Binder mutations against dihydroneopterin aldolase

The target is dihydroneopterin aldolase.

Target sequence: MRYSITKEWKNPGAPLADTVLIEGLVVETVVGVYDWEREVTQSLVIDLEMAWDNRVPGKTDEVADALDYAAVSTRVESCLQTLRPKLLEYGAEVLAKTLQDEFGISWLRLAIRKPGAVPAAKAVGVQIERGEKTETGAR

Starting minibinder sequence: DEDERYVRLLERDVRKRLKKLKERQKKYMAGEVDPDYVDDYEAFLKDPKYRRKVLRKKRKMTAEQIPQAERQLKDLAKERRRAERERRRRGR

The predicted pose of the binder on its target:
């Protein structure tokens, strides 16, 4: 009983909460449902928090051990520009799946904002979280 | 200057939005709608009630959004000028 409660709360090998961040990434793409929106690009602002064990590249100083955030940024752009989503929700869902599948990201938090879409607001947007944080993903 | 960069980016986007809205408004006021943006274009051509419903909706959208975009541009120009003055005051 005592061990079970403690062990469940503090799992052996519990993952560190290390992440890699991309903040304020601007992507120009078609987004929205209005007639005029389908004919012009608009700016979307992307924030990403992606689970990654930074201890390995932190010890090795090897580029190959790190999450390639430049490559992720390029893929975010191409994904949204190809998708041309009507809804931010759909864009976020497809983008999250694309990044997790292609970069092996076990967990991410993703926000897509549309600046100035509501004049009284700095931006409106959606935020989603997908996957599970696990630093020991070998299991 | 990051704030100034975002204001310029948004200002550019709102200008594109306003230009397109005005182009669309001209078409809607002339009774025209792109077939791709009408659920049933044949009905649009043949049924006066359906045609009026579609045009009313699109005309209303542009009538509401054009003044919003115009006001937004005015506000953004003020923000840009404030940022420029503050940058110059700090020694550029």
């Amino acid at each position: 009983m005592r061990y079970s409660i403690t062990k469940e709360w503090k799992n052996p090998g519990a993952p560190l909460a290390d992440t890699v961040l991309i903040e304020g990434l601007v992507v120009e793409t078609v987004v929205g449902v209005y007639d005029w929106e389908r004919e012009v690009t608009q700016s979307l602002v992307i924030d990403l928090e992606m689970a990654w064990d930074n201890r390995v590249p932190g010890k090795t100083d090897e580029v190959a051990d790190a999450l390639d955030y430049a490559a992720v940024s390029t893929r975010v752009e191409s994904c949204l520009q190809t998708l041309r989503p009507k809804l931010l929700e759909y864009g976020a869902e497809v983008l999250a799946k694309t990044l997790q599948d292609e970069f092996g990201i076990s967990w991410l938090r993703l926000a897509i904002r549309k600046p100035g879409a509501v004049p009284a607001a700095k931006a409106v947007g959606v935020q989603i979280e997908r996957g599970e944080k696990t630093e020991t993903g070998a299991r | 200057d990051e704030d100034e960069r975002y204001v310029r980016l948004l200002e550019r986007d709102v200008r594109k939005r306003l230009k397109k809205l005005k182009e669309r408004q001209k078409k809607y006021m002339a009774g025209e709608v792109d077939p791709d943006y009408v659920d049933d274009y044949e009905a649009f051509l043949k049924d006066p009630k359906y045609r009026r419903k579609v045009l009313r909706k699109k005309r209303k959208m542009t009538a509401e959004q054009i003044p919003q975009a115009e006001r937004q541009l005015k506000d953004l120009a003020k923000e840009r000028r404030r940022a420029e003055r503050e940058r110059r005051r700090r020694g550029r």

All structures and outcomes here are computed predictions rather than measurements, and real binding may differ.

1. The first variant changes the binder from R to H at position 12 and from R to Y at position 71, and it scores below the starting sequence. R12, in the binder's first helix, forms a salt bridge with target E28, while R71, in the third helix, has no stable partner. The variant cannot be placed reliably on the target. Histidine is shorter and mostly uncharged, so losing the salt bridge is a plausible cause, though the new tyrosine could also contribute.

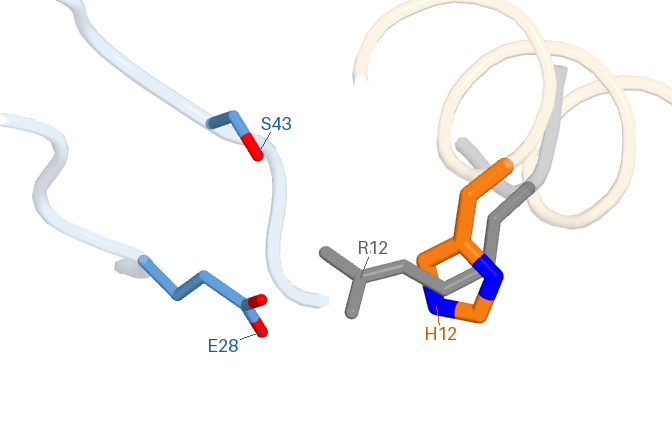
R to H at position 12 near target E28 and S43, with the old side chain in gray, the new one in orange and target residues in blue. Dashes in these pictures mark polar contacts in a single prediction; a bond that most other predictions lack is treated as absent in the text.

2. Combining K to I at position 20, Y to Q at position 28 and K to R at position 58 is predicted to be deleterious. In the parent sequence, meaning the best design so far, K20 lies against target W36, E39 and V40 and pairs with the charge of E39. Binder Y28 and K58 both hold target D35, by a hydrogen bond and a salt bridge respectively. The variant's binding mode is uncertain, and no single mutation can be blamed.

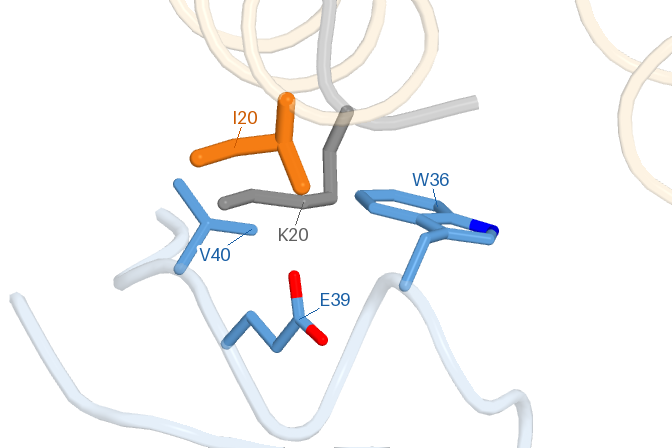
K to I at position 20, with target W36, E39 and V40.

3. Y to R at position 37, on its own, gives a poorer predicted binder. Y37 sits in a binder loop and rests against target D35 and R38. There is no dependable model of where the arginine goes, but it replaces a flat packing surface with a positive charge near target R38, which may be unfavorable.

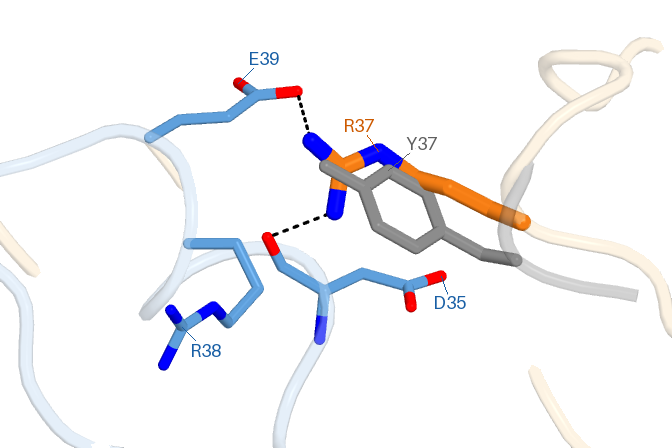
Y to R at position 37, beside target D35, R38 and E39.

4. With L to Y at position 9, the modelled interaction gets weaker. Binder L9, in the first helix, contacts V26 and S43 on the target's strands. The variant has no well-defined placement, so the reason is an inference: a bulky, rigid ring may not fit the space that leucine occupies.

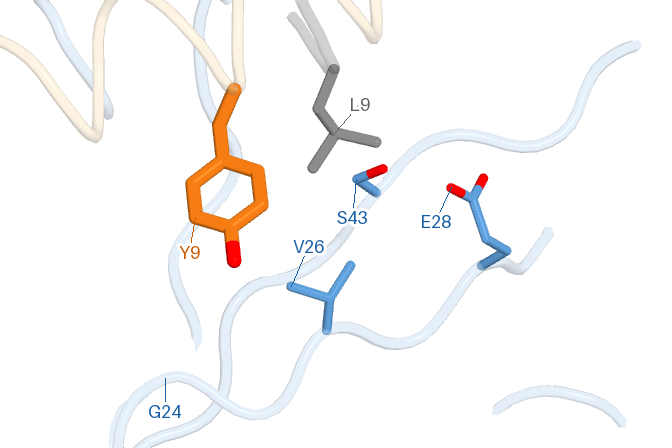
L to Y at position 9, with target V26, E28 and S43.

5. Y to L at position 37 together with Q to N at position 72 scores below the parent sequence. Binder Q72, in the third helix, hydrogen bonds to the backbone of target G116, and the shorter asparagine might not reach. Leucine keeps position 37 hydrophobic but lacks the ring that lies against target D35 and R38. Either could matter, and the predicted complex is too uncertain to show the new contacts.

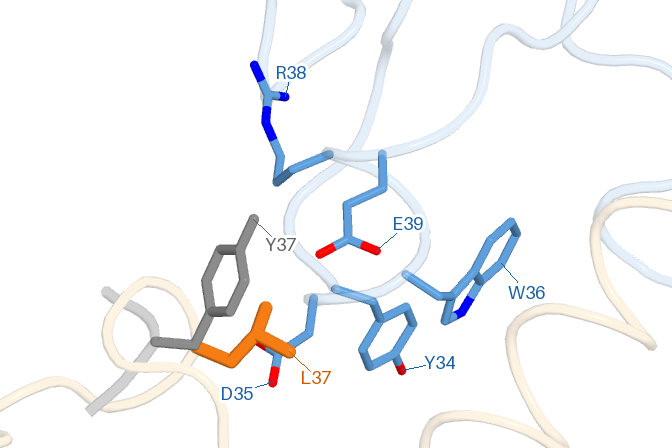
Y to L at position 37 near target D35, R38 and E39, with the variant overlaid on the parent's pose.

6. R to E at position 17 and Y to E at position 37 are predicted to be deleterious as a pair. Binder R17 lies along the ring of target W36, a favorable setting for arginine. The variant swaps both R17 and the loop tyrosine for acids, near a target surface that already carries D35 and E39. Repulsion and lost packing are reasonable guesses, with no trustworthy pose to check them against.

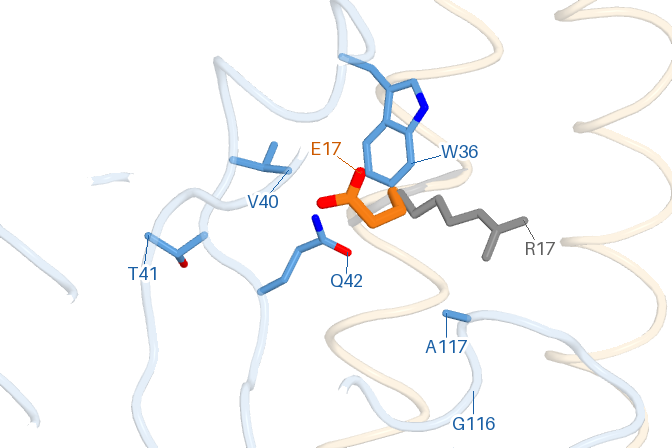
R to E at position 17 near target W36, Q42 and G116, with the variant superimposed on the parent's pose.

7. A variant with L to I at position 9 and K to R at position 58 is a poorer predicted binder. Both mutations look conservative, yet the binder no longer settles into a clear position. Isoleucine branches nearer the backbone, which could alter the fit against target V26 and S43. Arginine keeps the charge facing target D35 but changes its reach and geometry. The two effects cannot be separated here.

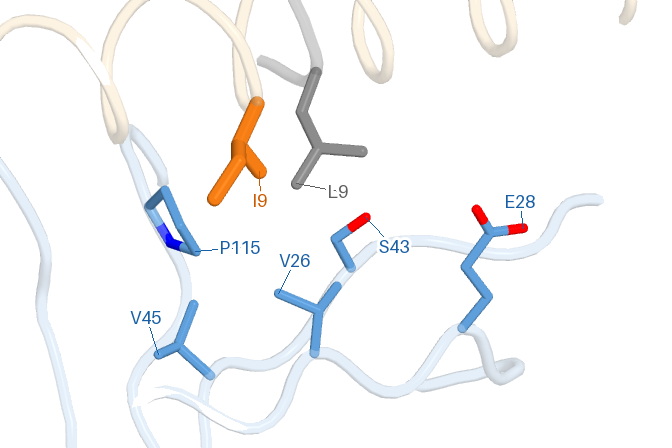
L to I at position 9, among target V26, S43, V45 and P115.

8. The modelled interaction weakens with L to I at position 21, Y to W at position 28 and M to R at position 61. In the parent sequence, L21 and M61 flank target W36, M61 also touches target Y34, and Y28 hydrogen bonds to target D35. The mutations reshape that hydrophobic patch, put a charge into it and remove the tyrosine hydroxyl. Any of these might be responsible, and the new arrangement is unresolved.

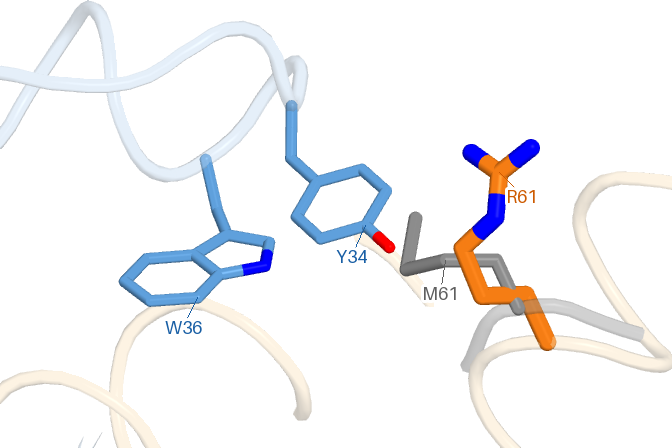
M to R at position 61, next to target Y34 and W36.

9. K to I at position 20, now alone, is predicted to be neutral, and the parent sequence stays as it is. Isoleucine keeps the packing against target W36 and V40 while giving up the salt bridge to E39. This suggests that nonpolar contact is enough here. It also points to the mutations at positions 28 and 58, alone or in combination with this one, as the trouble in variant 2.

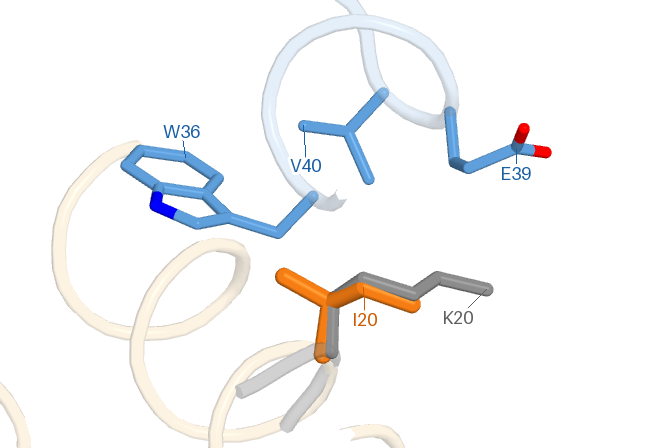
K to I at position 20, shown against target W36, E39 and V40.

10. L to M at position 9 plus R to L at position 24 scores far above the parent sequence and replaces it. Binder M9 keeps the contacts with target V26 and S43 and also reaches P115, as a flexible, unbranched chain can. Further along the first helix, L24 trades arginine's salt bridge with target E39 for packing against D35 and W36, and binder Y37 now touches target E39. Broader nonpolar contact probably explains the gain, though neither mutation is tested alone.

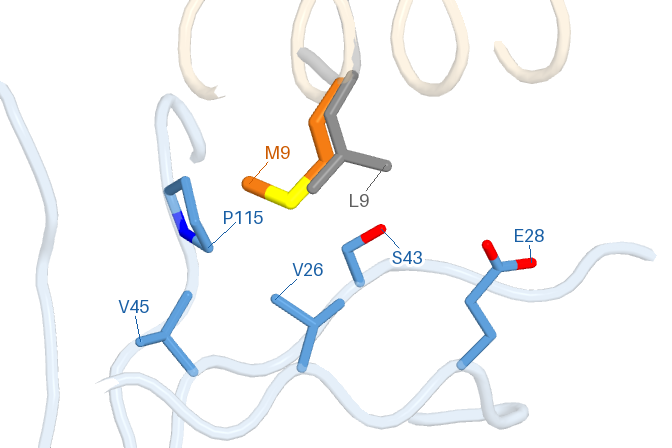
L to M at position 9, with target V26, S43 and P115.

11. Q to Y at position 72 is predicted to be beneficial and is carried forward. The glutamine's hydrogen bond to the backbone of target G116 gives way to a ring lying against G116 and P119. Glycine and proline offer a surface well suited to aromatic packing. That seems to outweigh both the lost hydrogen bond and a lost contact between binder L10 and target G116.

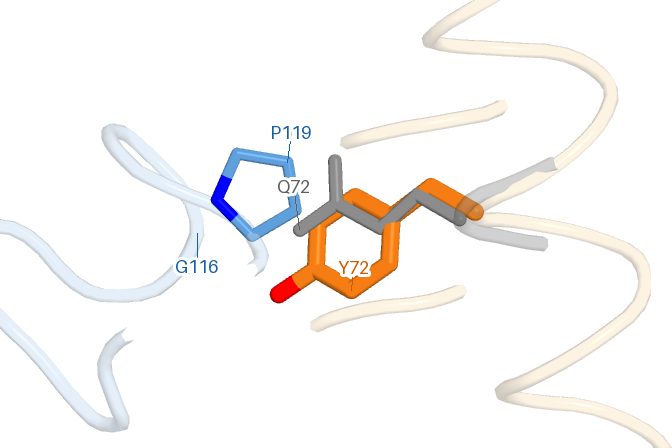
Q to Y at position 72, beside target G116 and P119.

12. M to T at position 9 with Q to Y at position 65 makes a much poorer predicted binder. The short threonine loses methionine's hold on target V26, S43 and P115. In the third helix, Q65 touches target Y34 and hydrogen bonds to W36, whereas tyrosine only leans on W36. The binder shifts, breaking its R12 salt bridge with target E28 and its hydrogen bonds to the backbone of target T41 and S43. New salt bridges, from binder D3 to target K122 and binder K16 to target E28, apparently do not compensate.

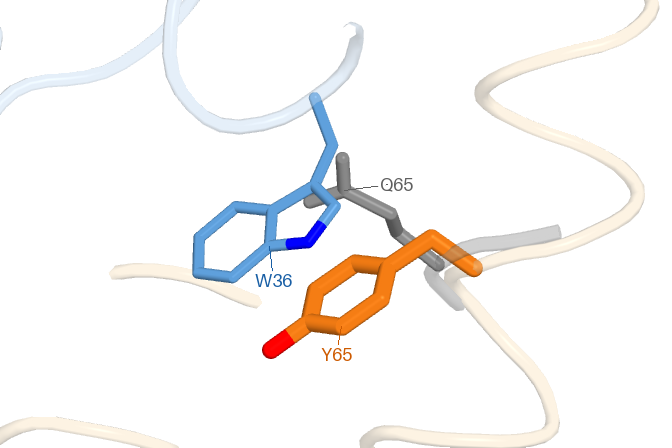
Q to Y at position 65 near target W36, with the parent binder overlaid on the variant's pose.

13. Together, K to V at position 16, K to Y at position 58 and Q to L at position 65 are predicted to be strongly deleterious. Each replaces a polar contact: binder K16 hydrogen bonds to target T41, including its backbone, K58 pairs with target D35, and Q65 hydrogen bonds to target W36. No convincing complex emerges. The more hydrophobic replacements presumably cannot reproduce these bonds, but their individual costs are unknown.

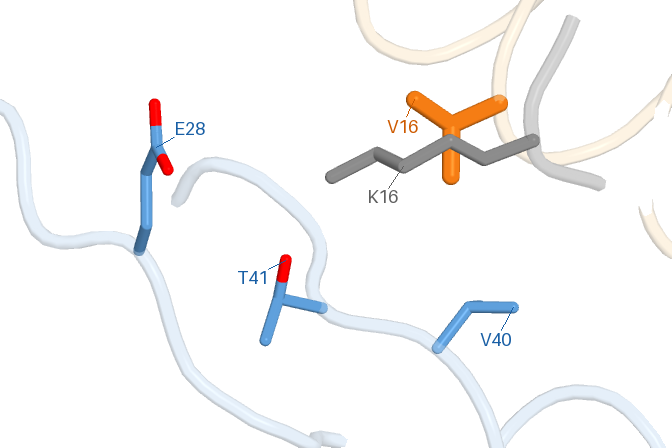
K to V at position 16, with target E28, V40 and T41.

14. After D to T at position 13, the modelled interaction is much weaker. Binder D13, in the first helix, sits against target Q42 and hydrogen bonds to both the backbone and the side chain of S43. Threonine only grazes these residues, and binder K16 takes over from R12 as the partner of target E28. A carboxylate can accept hydrogen bonds on both oxygens, an arrangement a lone hydroxyl probably cannot match.

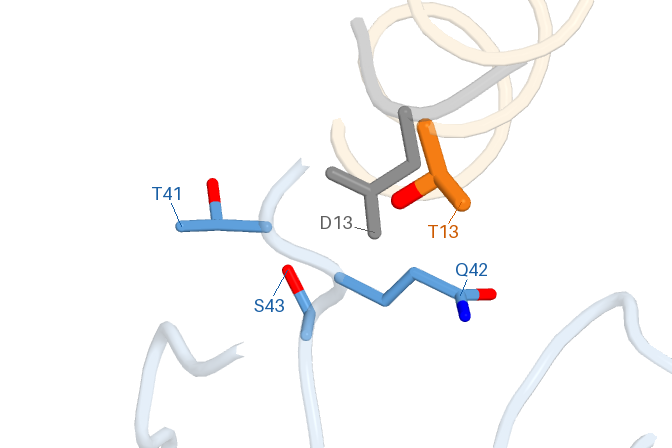
D to T at position 13, facing target T41, Q42 and S43.

15. E to R at position 23 scores below the parent sequence. Neither side chain makes a lasting contact with the target from this first-helix position, so the contacts do not explain the result.

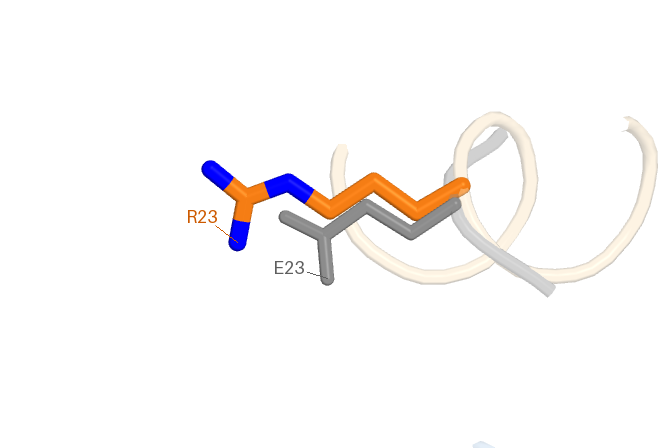
E to R at position 23, with no target residue near enough to be shown.

16. Pairing K to R at position 20 with Y to R at position 28 yields a far poorer predicted binder. R20 still lies against target W36, E39 and V40 but lacks the salt bridge, while R28 replaces the hydrogen bond to target D35 with a salt bridge. Elsewhere, binder Y37 loses target E39 and binder Q65 loses target Y34. Since variant 9 tolerates losing the position 20 salt bridge, the missing tyrosine ring or the disturbed neighbors seem likelier causes.

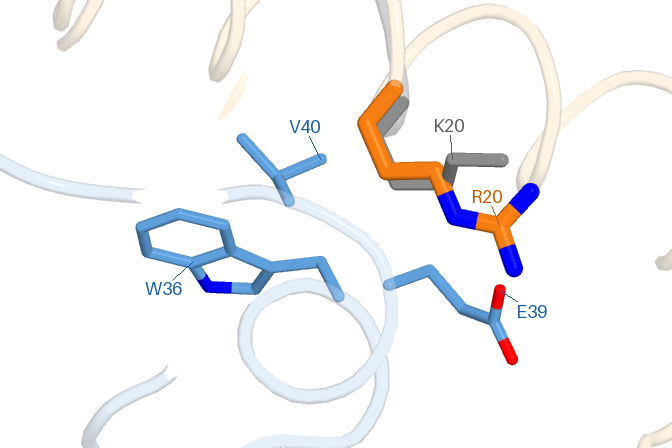
K to R at position 20, alongside target W36, E39 and V40.

17. D to S at position 13 is predicted to be highly deleterious. Like threonine, serine makes only marginal contact with target Q42 and S43, and binder K16 again pairs with target E28. Serine is unbranched, so threonine's branching is unlikely to be the whole problem in variant 14. The shared loss is the carboxylate and its hydrogen bonds to target S43.

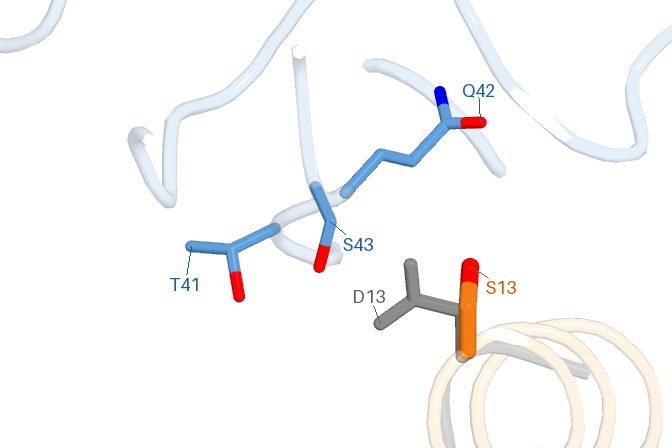
D to S at position 13, with target T41, Q42 and S43.

18. The variant with K to F at position 58 scores far below the parent sequence. The lysine's salt bridge to target D35 disappears, phenylalanine finds no stable partner, and binder L24 also loses contact with that aspartate. As a single mutation, this is good evidence that the prediction depends on a well-placed positive charge opposite target D35.

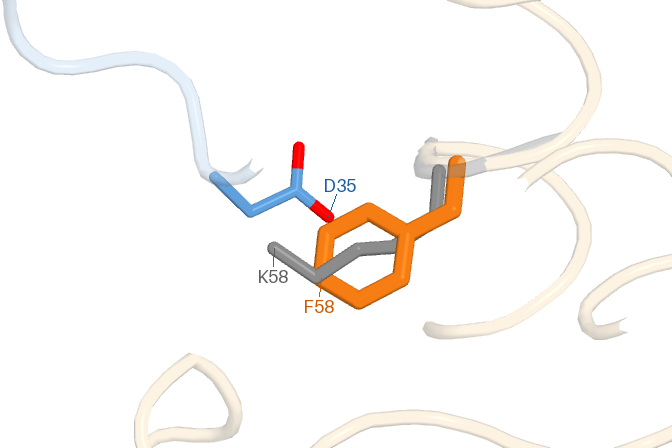
K to F at position 58, near target D35.

19. The modelled interaction gets stronger with K to A at position 20, E to R at position 23 and Y to M at position 72, and all three are kept. Binder A20 retains only the contact with target W36, while R23 takes over the salt bridge to target E39. M72 covers target G116 and P119 as tyrosine does. Binder L10, K16 and L24 gain contacts with target G116, V40 and E39, respectively. R23 is unfavorable alone in variant 15, so removing the lysine a helical turn away may give it room and relieve repulsion, although methionine's share of the gain is unknown.

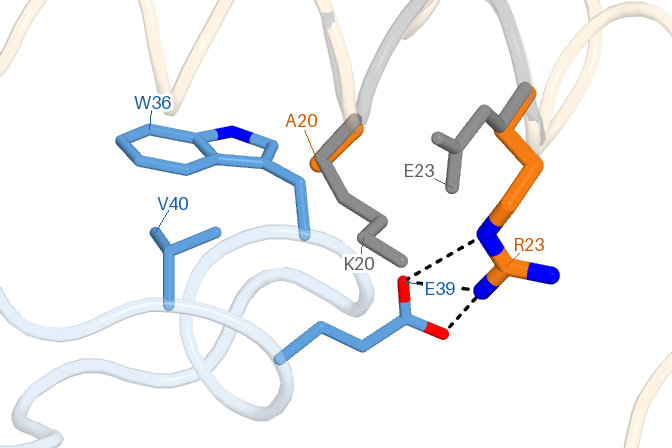
K to A at position 20 and E to R at position 23, with target W36, E39 and V40.

Variant 19 is the best design overall, with a confidently modelled interface, and it is a far better predicted binder than the starting sequence. It carries M9, A20, R23, L24 and M72.

Final sequence: DEDERYVRMLERDVRKRLKALKRLQKKYMAGEVDPDYVDDYEAFLKDPKYRRKVLRKKRKMTAEQIPQAERMLKDLAKERRRAERERRRRGR

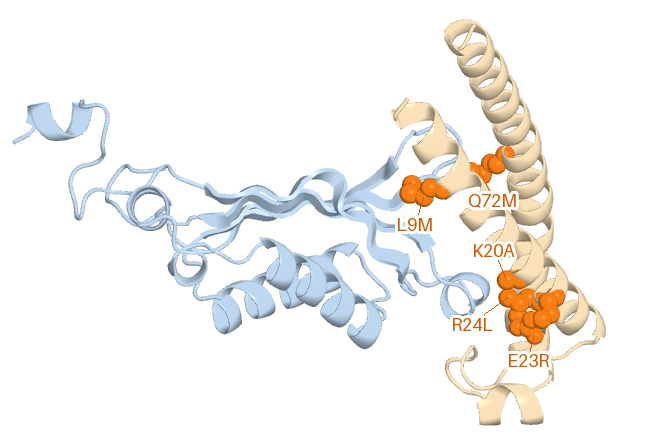
The whole final complex, with the target in pale blue, the binder in pale orange and side chains that differ from the start as orange spheres.

For this target, the predictions favor precise polar anchors surrounded by nonpolar packing. The best-supported anchors are binder D13, which hydrogen bonds to target S43, and binder K58, which pairs with target D35. Binder R12, K16, Y28 and Q65 also look worth keeping for their bonds to target E28, T41, D35 and W36, respectively, though they are changed only alongside other mutations.

The packing centers on target W36, which is surrounded by binder R17, A20, L21, L24 and M61, with the loop tyrosine at position 37 covering target D35, R38 and E39 nearby. Position 20 needs no charge, and arginine at position 23 is favored only in the combination that includes A20 and M72. Against target V26 and P115, the best designs place a flexible methionine at position 9. Against target G116 and P119, they use a side chain with a good packing surface, tyrosine or methionine, at position 72.

The predictions argue against small hydroxyl side chains at position 13, aromatic rings at positions 9 and 58, and replacing Y37. They also caution against assuming that a conservative swap is harmless, or that a new salt bridge will make up for lost packing and backbone hydrogen bonds.